Fitting a minibinder to a Streptomyces hydrolase

How does a small helical protein hold on to a surface of loops and helical turns, where carboxylates sit among prolines, histidines and aromatic rings? Charged groups are comfortable in water, and a binder that covers them has to compensate for the water it displaces. That is the problem posed by our target, a hydrolase from Streptomyces.

The target sequence is: MTSSFLILHGWQNHRPEGHWQHWLAGRLTGLGHEVVYPQLPDPDHPELDVWLGEFERHLTTPPRPRIVVAHSLATVTWLHALARGLPGLDTVDRTLLVSPVTVVTDHPEIAGFALPPLTGLTPPSPTRIVAGDDDPYCPEGAQAAYGDPLGITAEVLPGAGHLTPDEGYGPWPSVLEWCLDGETRLRAR

Our 64-residue starting minibinder is: DSEAKLRRLIAFLEYAYKRLIRLMERLMESGGGSSEARELAEEIERIMKNMIRIMRQIEELASQ

Computed backbone of the complex, before any changes:
């Protein structure tokens, strides 16, 4: 069965070939799926409204994504989309948020991504959160910071850090399996 | 609070340092002169720039 994927990278990411998202995009394309893995504008000095505009464009322009996979700052962008009711978000069948970030204000270049309170927000479709237990970008832990407010049980990968290539996150078979079946639990590489 | 922020910034520096070591090892393994080597070098540079910005914040907190 063919589906449509939107894969969103984070801060300072220029879609390096060694990154699990680059690998995932290649594998899904090789299986005949529709895949959009855009270079978000100015990733070293991103602007929230620019990234939200690109996200909205992809959500509302055919081929529309059925599955969204976001990493790092893109998870924060997704949360802003949820809070604002971004057009098209409710047409997505399922979402995976990898390595969500809490400490945007510690980094001047991304401080503009600071989130409003998440209380009362409900994802419009099945949404998974997966994170390392030692991610310096989320020192509170993904469950406390995001899972609890959103009513989602976060999946924790011990020792995964921020799930970067140098932490072993190039090929990542379980994310591909989940992309294909919607049910596979995410596992450490 | 300032103490909590200082602790987070120091923890980030320790994490960044560990990433630099791993990336330098991968750059050596790549043999240089390839697109992989170029991507690794660019990532190393970005991490170093991040560390410099974090150090500036630590200096500001320490001056209070």

Every structure and binding outcome here is a computed prediction rather than a measurement. We compare each mutant with the parent, meaning the best design so far.

We begin with R8E, in the binder's first helix, where the arginine forms a salt bridge with target D106. The result is a large predicted loss. The mutant has no reliable placement, plausibly because an attraction to D106 becomes a repulsion.

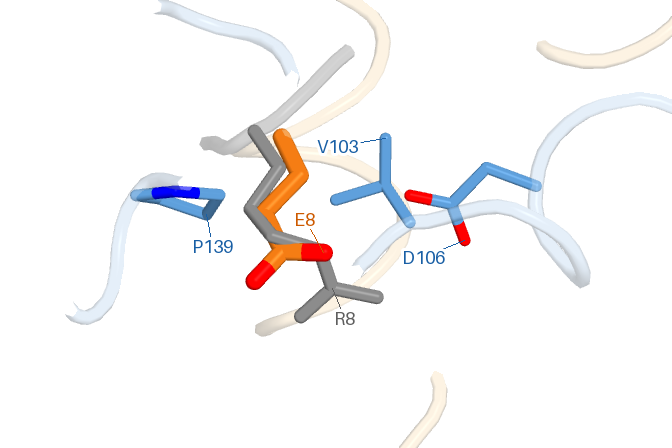
R8E with target V103, D106 and P139; close-ups show the old side chain in gray, the new one in orange and target residues in blue. These views use one predicted model apiece and draw its polar contacts as dashes; the description keeps to bonds found in a majority of the models.

Farther along that helix, R22D replaces an arginine that pairs with target D166 and E167 and hydrogen-bonds to the D166 backbone. This brings a large predicted loss. The binder adopts a different pose, with the aspartate near another acid, target D106. The original acidic patch probably repels it.

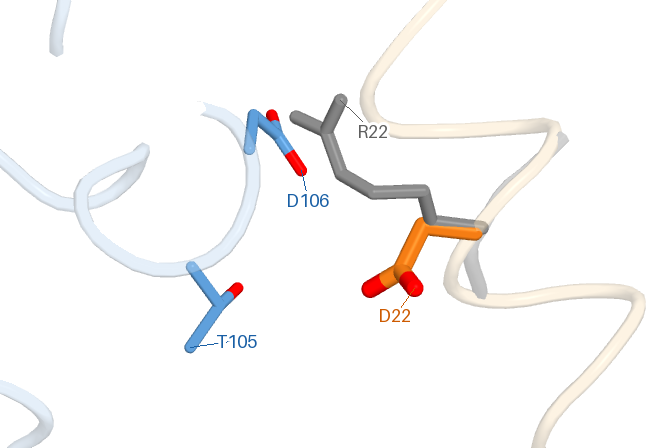
R22D with target T105 and D106, the old binder laid onto the new pose.

Now take R19E with R53Y. Binder R19 lies against target T164 and pairs with D166, while R53, in the second helix, pairs with target E109. The predicted loss is large, and no convincing complex emerges. Removing both salt bridges is a likely cause, though we cannot apportion the blame.

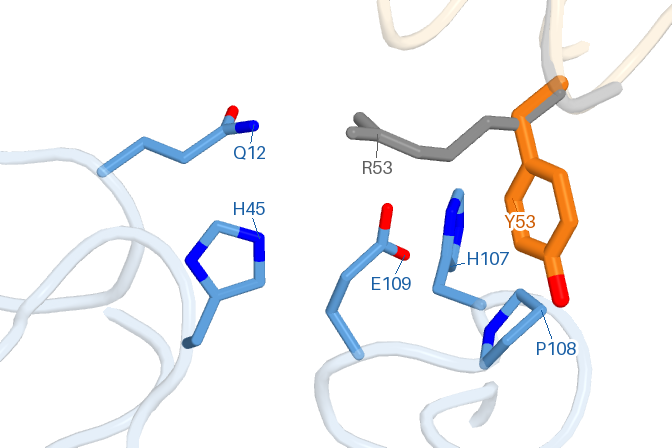
R53Y with target Q12, H107, P108 and E109, the mutant laid onto the parent's pose.

The next mutant combines F12M and R19K. Binder F12, in the first helix, rests on target H107, P136 and Y137, and R19 meets target T164 and D166. Together they give a large predicted loss, with no dependable pose. Lysine keeps the charge, so the arginine's shape, the phenylalanine's ring or both may matter.

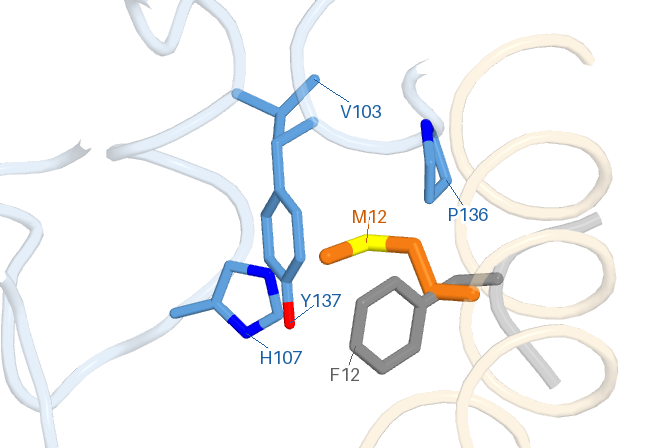
F12M with target V103, H107, P136 and Y137.

Q57E, late in the second helix, changes a glutamine that hydrogen-bonds to the backbone of target D106. Predicted binding is about the same, and we keep the parent. Glutamate cannot donate that bond and only grazes target D106 and P108, suggesting that the bond contributes little.

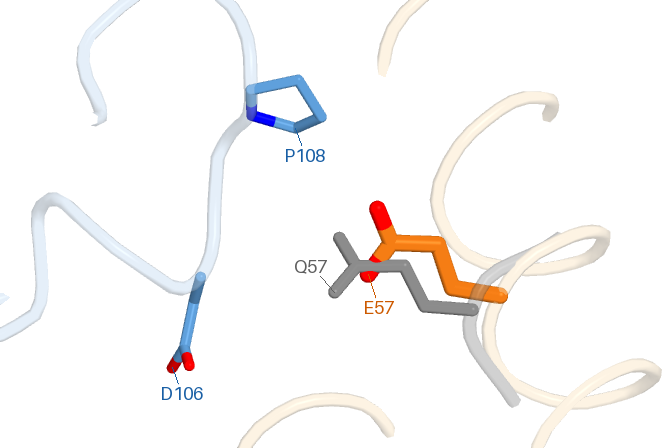
Q57E with target D106 and P108.

Consider L9N with N50Y. Binder L9, in the first helix, brushes target D106, and N50, in the second, hydrogen-bonds to target Q12. The prediction hardly moves, so neither is kept. The new asparagine makes no lasting contact, while the tyrosine lies against target W11 and H107 and hydrogen-bonds to Y137. Binder Y15 gains contacts, but F12, R19 and R22 lose some, so the effects may cancel.

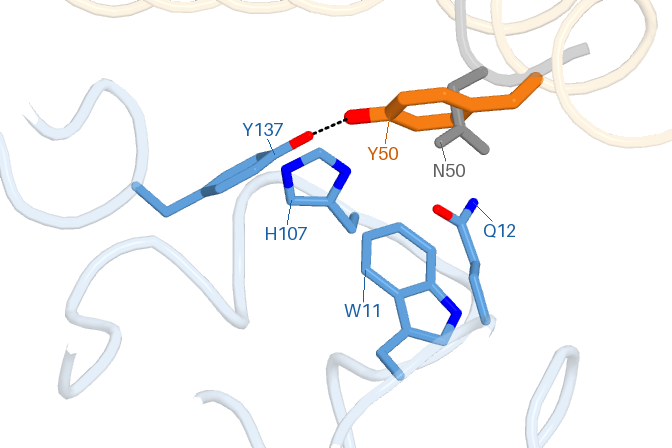
N50Y with target W11, Q12, H107 and Y137.

L23Y and R46F also span both helices. Binder L23 leans on target D166, and R46 lies along target Q12, bonding to its backbone. We see a large predicted loss, and the binder cannot be placed with confidence. Phenylalanine cannot make that bond and tyrosine may crowd D166, but these remain guesses.

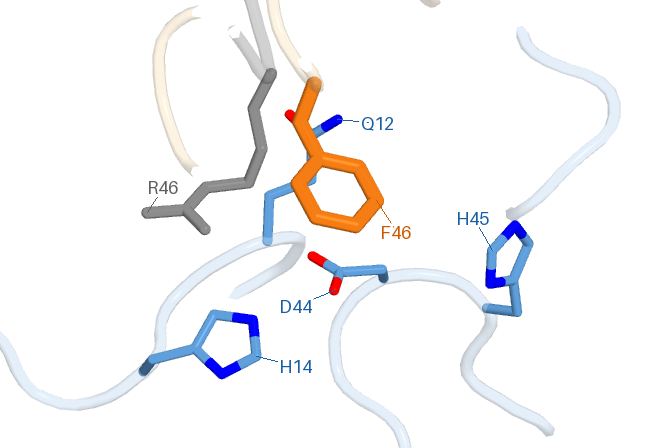
R46F with target Q12, H14, D44 and H45.

Next come A16L and S35V. Binder A16, in the first helix, has no consistent target contact, and S35, in the second, just reaches target E17. This is a predicted gain, and the double mutant becomes the parent. Neither new side chain adds target contacts. Instead, binder R53 shifts its packing from target E109 to H107 and P108, hydrogen-bonding to H107, while binder R22 loses its bridge to target E167. The more hydrophobic residues may adjust how the helices sit, but the contacts give no clear explanation, and neither substitution earns the credit alone.

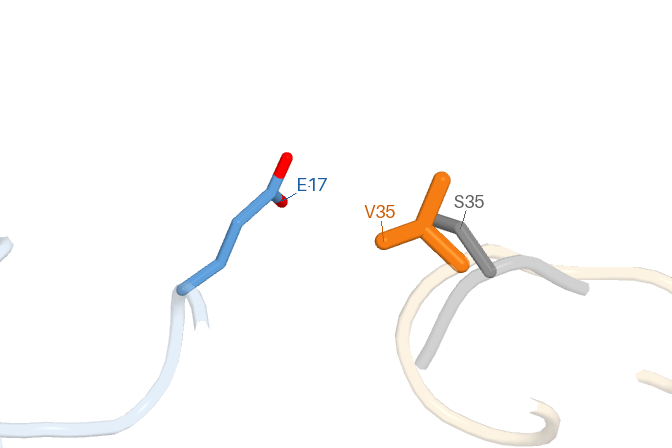
S35V with target E17.

On this parent we try F12M alone, replacing the ring that rests on target H107, P136 and Y137. A predicted gain follows, and the substitution is carried forward. Methionine touches the same residues, and its flexible chain may fit them more comfortably. This points to R19K as the trouble in the earlier pair, although the parent was different then.

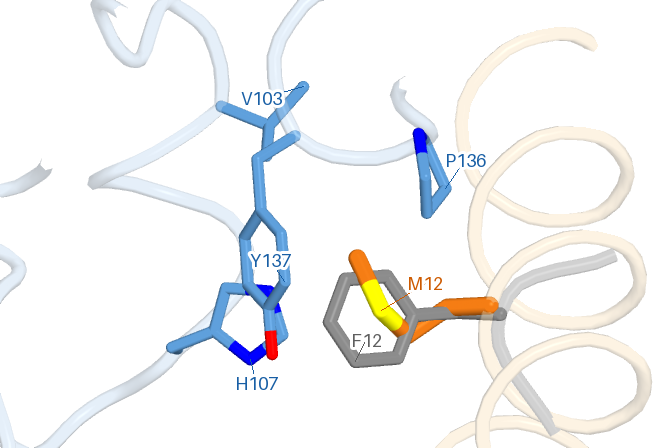
F12M with target V103, H107, P136 and Y137.

R26A trims a first-helix arginine that touches target D166 and hydrogen-bonds to the backbone of P165. Predicted binding is essentially unchanged, and the parent stays. Alanine makes no persistent contact, so this arginine, which forms no salt bridge to the target, seems dispensable.

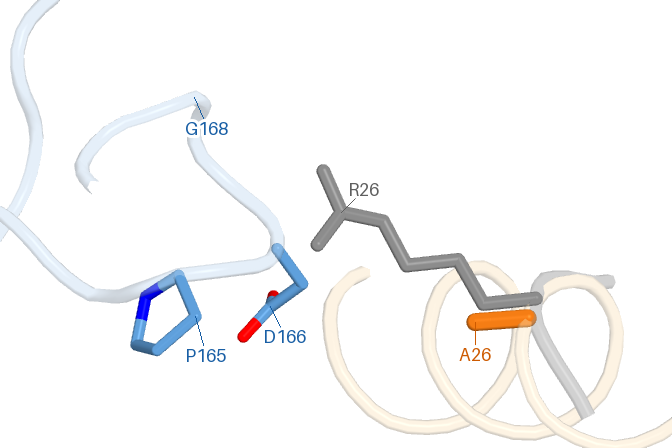
R26A with target P165, D166 and G168.

What about R8W with R19Y? In this parent, binder R8 pairs with target D106 and touches P139, while R19 still meets target T164 and D166. The answer is a large predicted loss. The binder relocates, with tryptophan at target T119 and G120 and tyrosine at target R84. Without those salt bridges, the original site presumably loses much of its attraction.

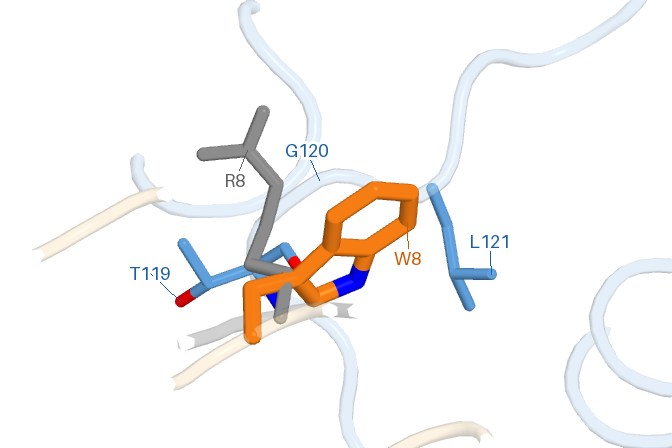
R8W with target T119, G120 and L121, the old binder laid onto the new pose.

R8Y with R46T changes the binder's contacts with target D106 and P139 on one helix and with target Q12 on the other. The pair produces a large predicted loss. Tyrosine contacts target V103 and D106 and hydrogen-bonds to H107, and threonine still touches Q12. Yet the salt bridge and the Q12 backbone bond are gone, as are binder R53's hydrogen bonds to target D106 and H107. The new contacts apparently cannot compensate.

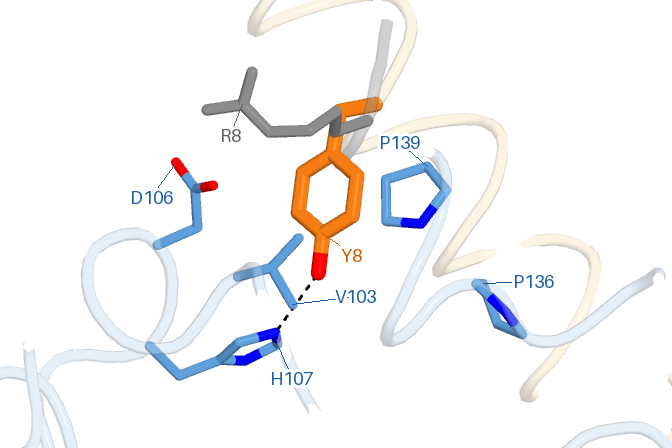
R8Y with target V103, D106, H107, P136 and P139.

We turn to R22K with E39I. Binder R22 holds target D166 by both side chain and backbone, while E39, in the second helix, rests on target P16 and bonds to the E17 backbone. Here the predicted loss is large. Lysine only skims D166, isoleucine only skims E17, and binder M12 and R26 lose contacts too. Lysine may lack arginine's reach and hydrogen-bonding geometry, but losing the glutamate's bond could matter as much.

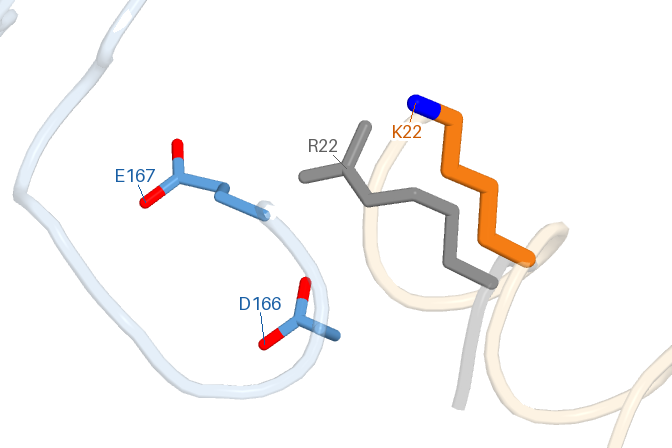
R22K with target D166 and E167.

N50D puts a charge where the binder's asparagine hydrogen-bonds to target Q12. There is no appreciable predicted gain or loss, so it is not kept. Aspartate preserves the bond, and its proximity to target E109 appears tolerable.

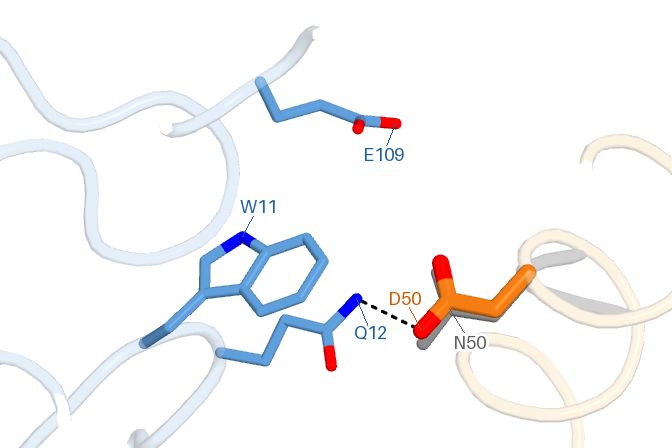
N50D with target W11, Q12 and E109.

R46L replaces the binder arginine that lies along target Q12 and bonds to its backbone. The prediction stays about level, and the parent stands. Leucine keeps the packing without the bond, which suggests that the earlier losses with R46F and R46T reflect either side-chain shape or their accompanying substitutions.

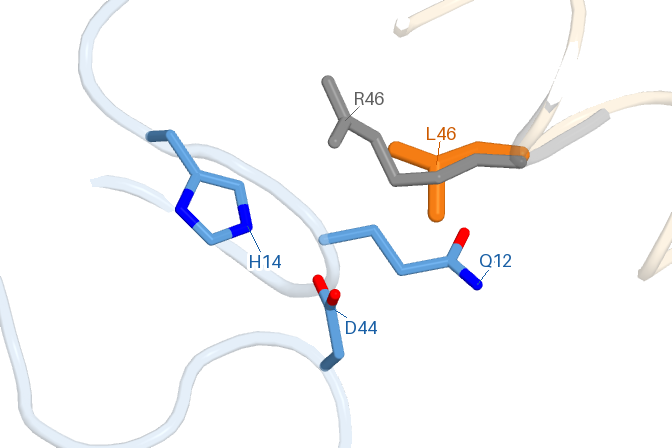
R46L with target Q12, H14 and D44.

The best design overall carries F12M, A16L and S35V, a large predicted gain over the start. Its sequence is: DSEAKLRRLIAMLEYLYKRLIRLMERLMESGGGSVEARELAEEIERIMKNMIRIMRQIEELASQ

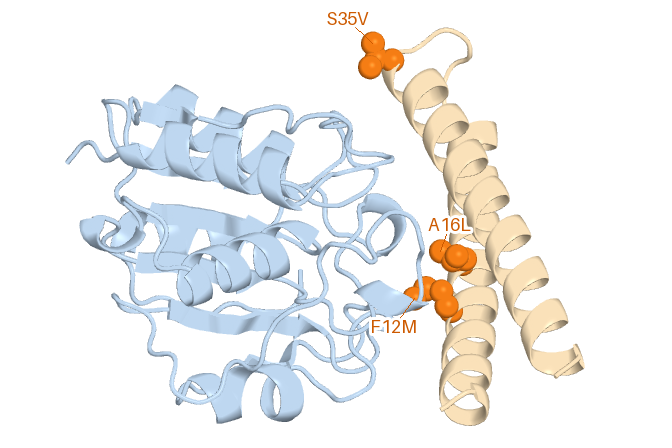
The final complex, with the target in pale blue, the binder in pale orange and side chains that differ from the start as orange spheres.

So what does this target want? The predictions favor arginines at binder positions 8, 19 and 22, facing target D106 and D166. Single charge reversals support this at 8 and 22, whereas the case for 19 rests on double mutants. They prefer methionine to phenylalanine at binder position 12, against target H107, P136 and Y137, and favor leucine 16 and valine 35 as a pair. Binder Y15, L23, E39 and R53 also line the modelled interface, though none is tested alone.

There is latitude elsewhere in the binder, with alanine tolerated at 26, leucine at 46, aspartate at 50 and glutamate at 57. What the predictions discourage is replacing the central arginines with acids and, on the less direct evidence of paired substitutions, with aromatic rings or even lysine.